# Questions for a Nanobody Facing a GCN5-Related N-Acetyltransferase

The target is a GCN5-related N-acetyltransferase from Deinococcus, and the binder is a nanobody. Residues are numbered sequentially along each chain shown.

Target sequence: MTERFAAPPLASPLRWTSGDPAAAALVLQATARSVLERGHPELWPHETLTVAALAQDYPAEGWHIAWQGEQPVGCFVLMDPDPVFWAEKPAGEALYLHKLAVHPLAQGQELNRALLARAEQLTREADRRWLRLDTDVTRPKLQAIYTGFGFTAVDRQQVMGFEVFRYQKEV

Starting binder sequence: EVQLVESGGGLVQPGGSLRLSCAASGGTFSFYITGWFRQAPGKEREFVAAIDQSRGKTAYADSVKGRFTISADNSKNTAYLQMNSLKPEDTAVYYCAKSNGYGRYDWGQGTLVTVSS

Folding the sequences together gives this model.
């Protein structure tokens, strides 16, 4: 009990920055390390979480970081299009959310909601009708987070044996 | 355009192992899903394994679970299929495939695996 490091409480509004895959890498790497240290299967291979890999895989300007003081506490990336699980949709109607993560030192359902609320605001500011994402069909806790935030299930989609539920929210 | 080159096929005895490689050029490797399919004589091409590195997911056909392992090395733009405990029914031409962003796949030319005594 006393050996566990408690996350600091949310005492003030979050500070947001964008276009910073290096800060995103810090959050994502800490999250992936925490999952492994707790004895769970690897969430993301560490080689995909380097600054170079994230900048290669996702548009740099699409990264968004939440801060408490100088501590990055959360991240996500928004992009358009999503050529893997939303391949049939034209560009321009949505932003696609990936890599949503809360730093282990700030874990909590309210920070997840703050990250989703920010993504929704950014989608609206970009004059897009939809915020979209996909999640593994075997992850009911994630599915519940998205429906609890107001996302609507669209369908089930499959690519090469990977099966996801697709979700969207009109913003 | 992405070009895919398979290697590592050959003749192996039952119970043996082979490692197939799929080297990709001309594209972003980790963003897209990369997979292996196989086609035995007289049969339709069937799914074997796939990896989605950006999401940290793998998928396997039931017939190969526990025996085959897919992996990738982004520094070499290469995916691998480790095939252990090979059986005669694994004999096939193995094809690498990569999703190309329009619900279509880019395919390699294939590499022959023969499991026979």
């Amino acid at each position: 009990m006393t050996e566990r490091f408690a996350a600091p409480p949310l005492a003030s509004p979050l500070r947001w920055t964008s276009g910073d895959p290096a800060a995103a890498a810090l959050v994502l790497q800490a999250t992936a390390r925490s999952v492994l240290e707790r004895g769970h299967p690897e969430l993301w291979p560490h080689e995909t979480l380097t600054v170079a890999a994230l900048a290669q895989d996702y548009p740099a300007e699409g990264w968004h970081i939440a801060w408490q003081g100088e501590q990055p506490v959360g991240c996500f990336v928004l992009m358009d299009p999503d050529p893997v699980f939303w391949a049939e949709k034209p560009a321009g109607e949505a932003l696609y959310l990936h890599k949503l993560a809360v730093h282990p030192l700030a874990q909590g359902q309210e920070l997840n909601r703050a990250l989703l609320a920010r993504a929704e605001q950014l989608t609206r500011e970009a004059d897009r009708r939809w915020l979209r994402l996909d999640t593994d069909v075997t992850r009911p806790k994630l599915q519940a987070i998205y429906t609890g935030f107001g996302f609507t299930a669209v369908d089930r989609q499959q690519v090469m044996g990977f099966e996801v539920f697709r979700y969207q929210k009109e913003v | 355009e992405v070009q895919l080159v398979e290697s590592g096929g050959g003749l192996v005895q039952p119970g043996g192992s082979l490692r197939l490689s799929c080297a990709a050029s001309g594209g972003t490797f980790s963003f897209y899903i990369t997979g292996w399919f196989r086609q035995a004589p007289g049969k339709e091409r069937e799914f074997v394994a796939a990896i989605d590195q950006s999401r940290g997911k793998t998928a396997y056909a039931d017939s190969v679970k526990g025996r085959f392992t897919i992996s990738a090395d982004n520094s070499k733009n290469t995916a691998y299929l480790q095939m252990n405990s090979l059986k005669p029914e694994d004999t096939a031409v193995y094809y690498c495939a990569k999703s190309n962003g329009y619900g279509r796949y880019d395919w390699g030319q294939g590499t022959l695996v023969t499991v026979s005594s």

Structures and effects on binding alike are computed, the effects from a structure prediction model's scoring of the interface; none is measured.

## Step 1: T34R/R55F

The starting design is the first lead. What happens when T34 in CDR1 becomes arginine and R55 in CDR2 becomes phenylalanine?

Prediction: T34R/R55F is expected to reduce affinity sharply, so the lead stays. In the lead, binder R55 lies against target F85, hydrogen-bonds to H98 and forms a salt bridge with D134, while T34 only comes near M160. The variant has no reliable modelled placement. Phenylalanine probably fails here because it has no charge to offer D134.

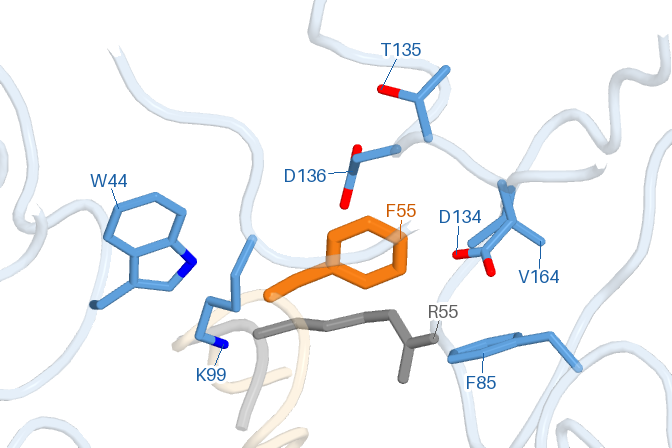
Close-up of R55F, old side chain gray, new one orange, with target residues including F85, K99 and D134 in blue. Dashes in these pictures mark polar contacts in a single prediction; a bond that most other predictions lack is treated as absent in the text.

## Step 2: S30F/Y105F

What if S30 in CDR1 and Y105 in CDR3 both become phenylalanine?

Prediction: S30F/Y105F is predicted to impair binding, and the lead is unchanged. Binder S30 hydrogen-bonds to target D57, and Y105 rests on M160. No dependable pose emerges for the variant, so its contacts can't explain the loss. The added bulk at position 30 is one possible cause.

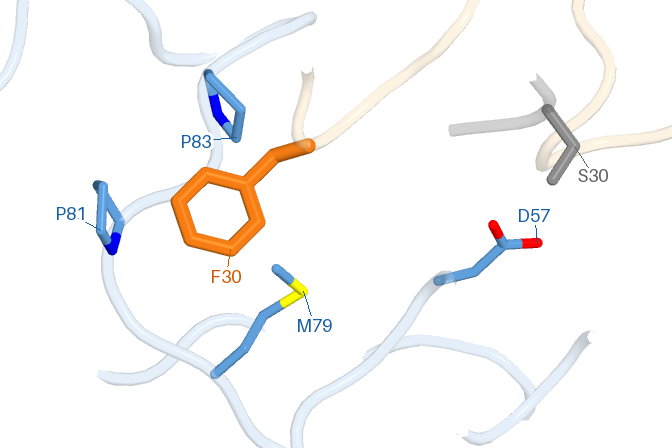
Close-up of S30F, laid onto the earlier design's pose, with target residues D57, M79, P81 and P83.

## Step 3: A50M/K57F

Both sites are in CDR2. Can A50 take a methionine while K57 takes a phenylalanine?

Prediction: the modelled interface deteriorates badly, and A50M/K57F is dropped. Binder A50 sits against target M160 and F162. K57 touches F162 and pairs with the acidic D136, though R139, of like charge, is close by. The variant's placement is uncertain, but losing the lysine's charge probably hurts beside D136.

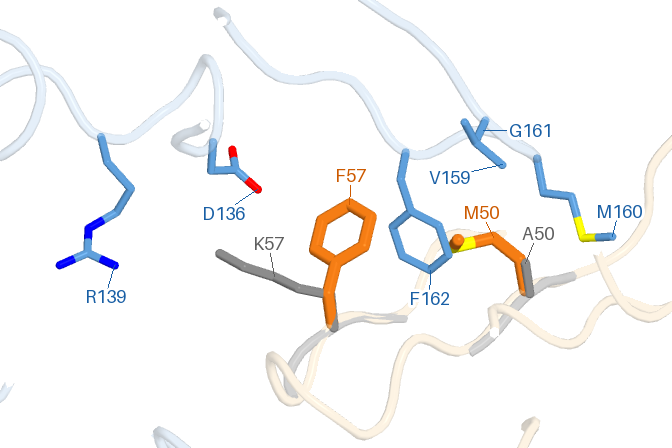
Close-up of K57F and A50M, laid onto the earlier design's pose, with target residues including D136, R139, M160 and F162.

## Step 4: F29S/Y105S

How does the design respond when F29 in CDR1 and Y105 in CDR3 both shrink to serine?

Prediction: F29S/Y105S is expected to reduce affinity by a wide margin, leaving the lead in place. Binder F29 merely approaches target Q56, whereas Y105 packs against M160. The model gives no trustworthy pose for the pair. Serine is probably too small and polar to replace the tyrosine ring on M160.

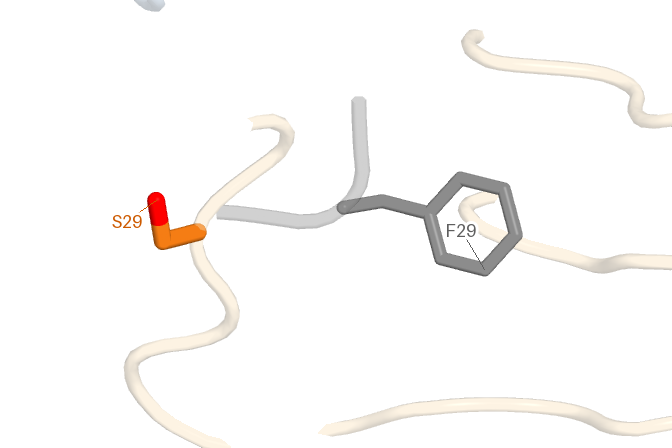
Close-up of F29S, laid onto the earlier design's pose, with no target residue close enough to be drawn.

## Step 5: I33K/I51A

I33 is in CDR1 and I51 in CDR2. What do lysine at 33 and alanine at 51 do?

Prediction: binding is predicted to be severely impaired by I33K/I51A, and the lead holds. Binder I33 nestles among target V84, F85, V159, M160 and F162; I51 just reaches F162. Where the variant would sit is unclear. A charged lysine is probably a poor match for so nonpolar a surface.

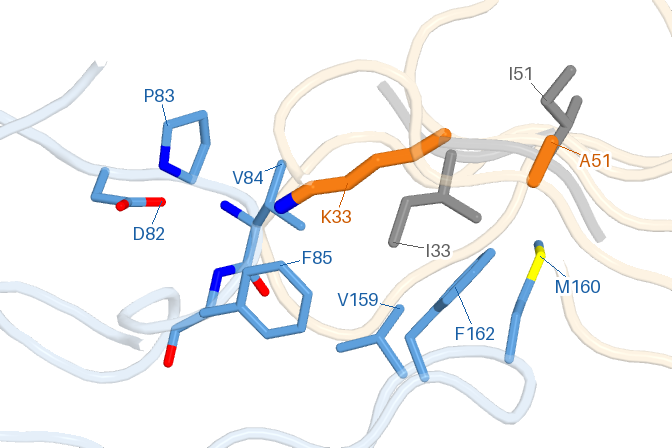
Close-up of I33K and I51A, laid onto the earlier design's pose, with target residues including V84, F85, M160 and F162.

## Step 6: R55Y/G101L

Could tyrosine stand in for R55 in CDR2, alongside leucine for G101 in CDR3?

Prediction: R55Y/G101L is expected to reduce affinity greatly, so neither replacement is kept. The lead's R55 contacts target F85, H98 and D134, with a salt bridge to the last; G101 only skirts P83 and A87. The variant's pose is unresolved. Tyrosine, like phenylalanine in step 1, lacks the positive charge that probably matters beside D134.

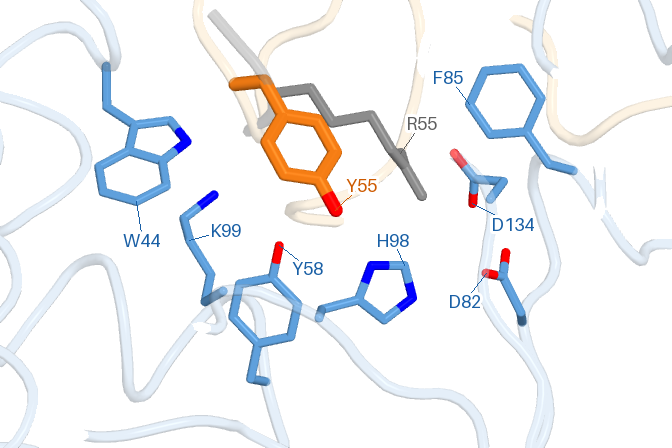
Close-up of R55Y, laid onto the earlier design's pose, with target residues including F85, H98, K99 and D134.

## Step 7: Y102L/G103D

Two neighbors in CDR3 change together: Y102 to leucine, G103 to aspartate. What follows?

Prediction: the modelled interface improves, and Y102L/G103D becomes the current lead. Binder Y102 was only near target P83 and A87; L102 now packs against F85 and Q157. Leucine's nonpolar side chain probably suits F85. D103 makes no steady contact with the target, so its share in the gain is unknown.

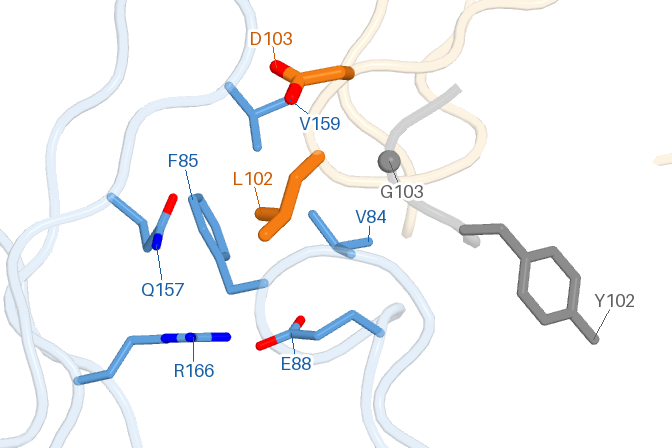
Close-up of Y102L and G103D, the old binder laid onto the new pose, with target residues including F85, Q157 and R166.

## Step 8: S30M/G56D

Now S30 in CDR1 becomes methionine and G56 in CDR2 becomes aspartate. With what effect?

Prediction: S30M/G56D is predicted to impair binding heavily, and the lead from step 7 remains. Binder S30 loses its hydrogen bond to target D57, and M30 only brushes Q56 and D57. D56 stays near L43 but no longer near P45. The new aspartate gains no polar partner, which may be part of the cost.

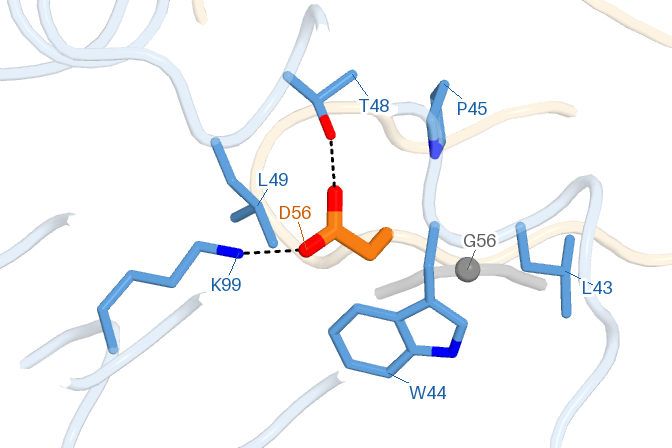
Close-up of G56D, with target residues including L43, W44, P45 and K99.

## Step 9: F31T/I33F

What does CDR1 make of threonine at F31 and phenylalanine at I33?

Prediction: F31T/I33F is expected to leave affinity about where it was, and the lead is kept. Binder F31 gives up target Y58, M79, P83 and V84, but T31 hydrogen-bonds to D57 and touches Q56. F33 keeps its neighbors except M160. Nearby, Y32 gains contacts with D57 and F85 and a hydrogen bond to Y58. These gains and losses may simply offset each other.

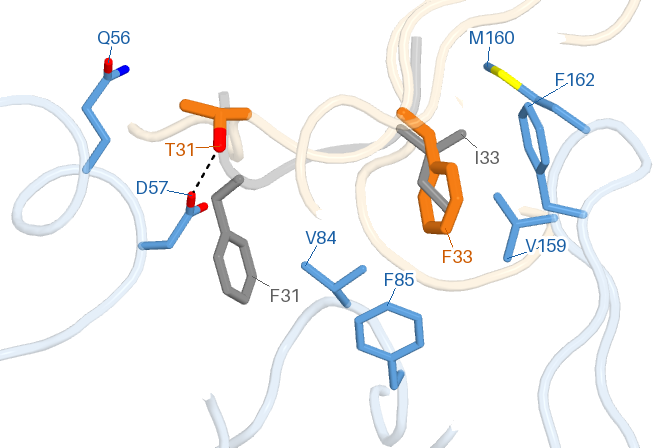
Close-up of I33F and F31T, with target residues including Q56, D57, F85 and M160.

## Step 10: S30G/D52S

S30 in CDR1 becomes glycine and D52 in CDR2 becomes serine. Is either side chain needed?

Prediction: S30G/D52S is predicted to improve binding, and both replacements join L102 and D103 in the current lead. Binder G30 loses the hydrogen bond to target D57, yet S52 still rests on F162. F31 also reaches D82, F47 reaches G161 and S54 reaches Y58. Uncharged serine may suit F162 better than aspartate did, though the two replacements aren't separated.

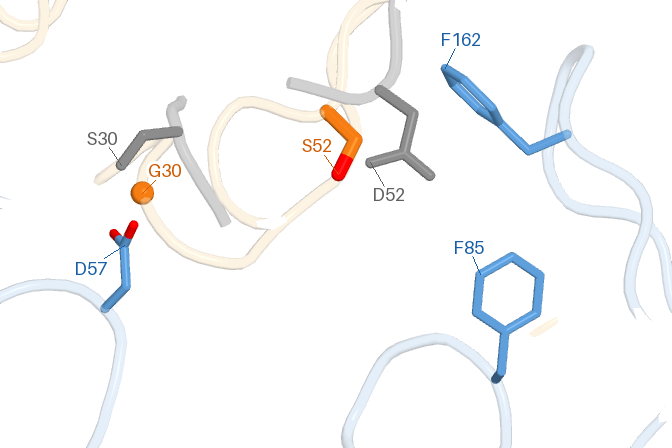
Close-up of D52S and S30G, with target residues D57, F85 and F162.

## Step 11: T58I/L102Y

Suppose T58 in CDR2 becomes isoleucine while L102 in CDR3 returns to tyrosine. What then?

Prediction: the modelled interface deteriorates, and the lead keeps T58 and L102. Binder I58, like T58, only grazes target F162. Y102 keeps its contact with Q157 but loses F85. That loss fits the idea that leucine is the better match for F85, although T58I may contribute.

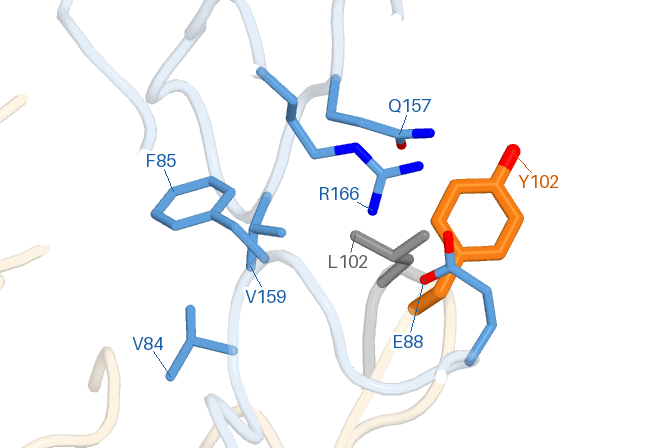
Close-up of L102Y, with target residues including V84, F85, Q157 and R166.

## Step 12: I33M/A59Y

Can I33 in CDR1 become methionine while A59 in CDR2 grows to tyrosine?

Prediction: I33M/A59Y is expected to reduce affinity strongly, so the lead stands. Binder I33 fills a nonpolar patch of target V84, F85, V159, M160 and F162, and A59 lies against G161 and F162. The model doesn't settle on a pose for the variant. Tyrosine is far larger than alanine and may crowd this spot.

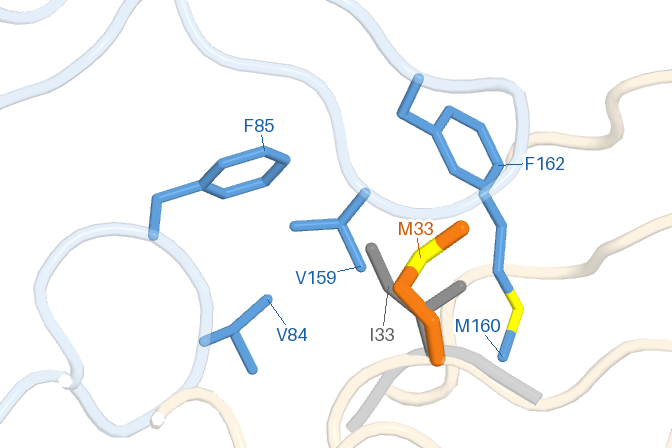
Close-up of I33M, laid onto the earlier design's pose, with target residues V84, F85, V159, M160 and F162.

## Step 13: A50L/S54A

In CDR2, what do leucine at A50 and alanine at S54 bring?

Prediction: a large drop in binding is predicted for A50L/S54A, and the lead doesn't change. Binder A50 touches target M160 and F162. S54 touches D57 and Y58, and its backbone hydrogen-bonds to K99. The variant's arrangement is uncertain. Added bulk at 50 may be the trouble, as it may have been with methionine in step 3.

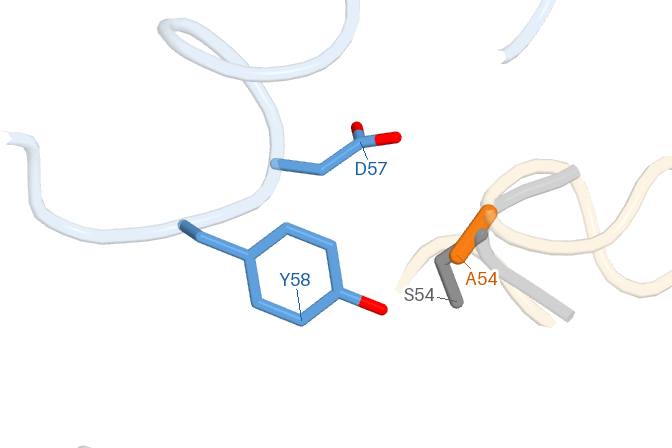
Close-up of S54A, laid onto the earlier design's pose, with target residues D57 and Y58.

## Step 14: F31M/G101Y

F31 in CDR1 becomes methionine and G101 in CDR3 becomes tyrosine. Do larger contacts follow, and do they help?

Prediction: F31M/G101Y is predicted to impair binding despite new contacts, so the lead remains. Binder Y101 packs on target V84, F85, F162 and V164, and its backbone bonds with that of V84. M31 gains D57 but loses D82, P83 and H98. Elsewhere, S54 loses Y58 and L102 loses F85. The new contacts probably don't repay the ones displaced.

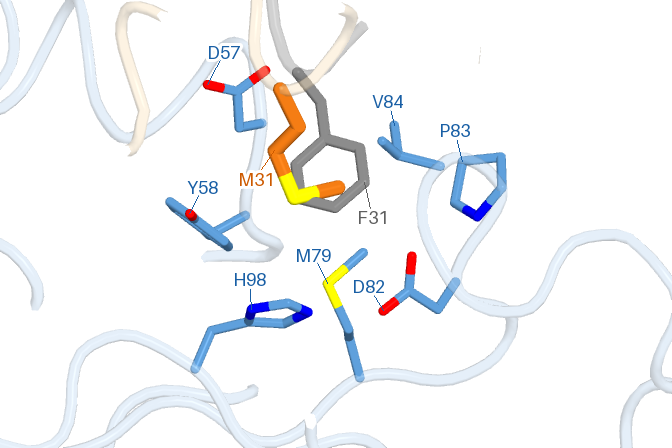
Close-up of F31M, with target residues including D57, M79, P83 and H98.

## Step 15: R55H/G56F

Might histidine replace R55 in CDR2 if its neighbor G56 becomes phenylalanine?

Prediction: R55H/G56F is expected to reduce affinity substantially, and the lead is retained. Binder H55 swaps the salt bridge with target D134 for a hydrogen bond and adds T135, D136 and V164. F56 packs on L43, W44 and P45. However, I33 loses V84, and S54 loses both Y58 and K99. Histidine, often uncharged, is probably a weaker partner for D134.

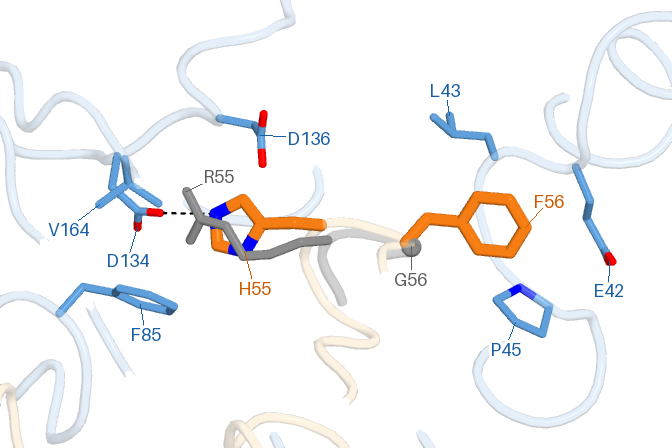
Close-up of R55H and G56F, the old binder laid onto the new pose, with target residues including L43, P45, D134 and D136.

## Step 16: S54F/S99D

What if S54 in CDR2 becomes phenylalanine and S99 in CDR3 becomes aspartate?

Prediction: the modelled interface deteriorates markedly, and S54F/S99D isn't carried forward. Binder S54 contacts target D57, Y58 and K99, while S99 sits near V84, V159 and M160. The variant's pose can't be relied on. An acidic side chain is probably unwelcome beside those three nonpolar residues.

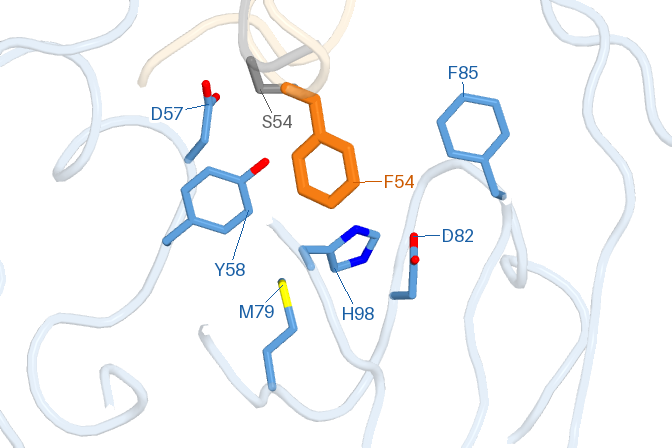
Close-up of S54F, with target residues including D57, Y58, F85 and H98.

## The final design: S30G/D52S/Y102L/G103D

The best design carries the replacements from steps 7 and 10. It is predicted to bind far better than the start, with moderate confidence in its modelled interface.

Final binder sequence: EVQLVESGGGLVQPGGSLRLSCAASGGTFGFYITGWFRQAPGKEREFVAAISQSRGKTAYADSVKGRFTISADNSKNTAYLQMNSLKPEDTAVYYCAKSNGLDRYDWGQGTLVTVSS

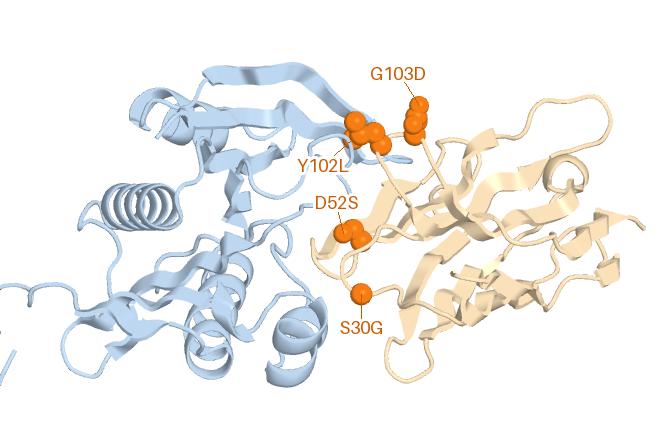
The whole final complex, target pale blue and binder pale orange, with the side chains that differ from the start as orange spheres.

## What this target wants from a binder

Nearly every lesson rests on paired replacements, so each is a tendency in the predictions.

The predictions favor positive charge in CDR2: R55 facing target D134, and K57 facing D136. Phenylalanine, tyrosine and histidine all fared much worse at 55, and phenylalanine did at 57.

They favor a nonpolar side chain at 33, against V84, F85, V159, M160 and F162. Isoleucine is the safest choice: phenylalanine held even alongside F31T, while lysine and methionine came with large losses. At 102, leucine against F85 looks better than tyrosine. At 105, tyrosine on M160 is preferred to phenylalanine or serine.

Small residues are favored at 50, 56 and 59, and serine at 54. At 30, glycine appears in the best design, whereas phenylalanine and methionine accompanied losses. Serine at 52 is compatible with F162.

What to avoid, on these predictions, is charge placed against the nonpolar patch, bulk where CDR2 sits close, and new contacts that displace established ones.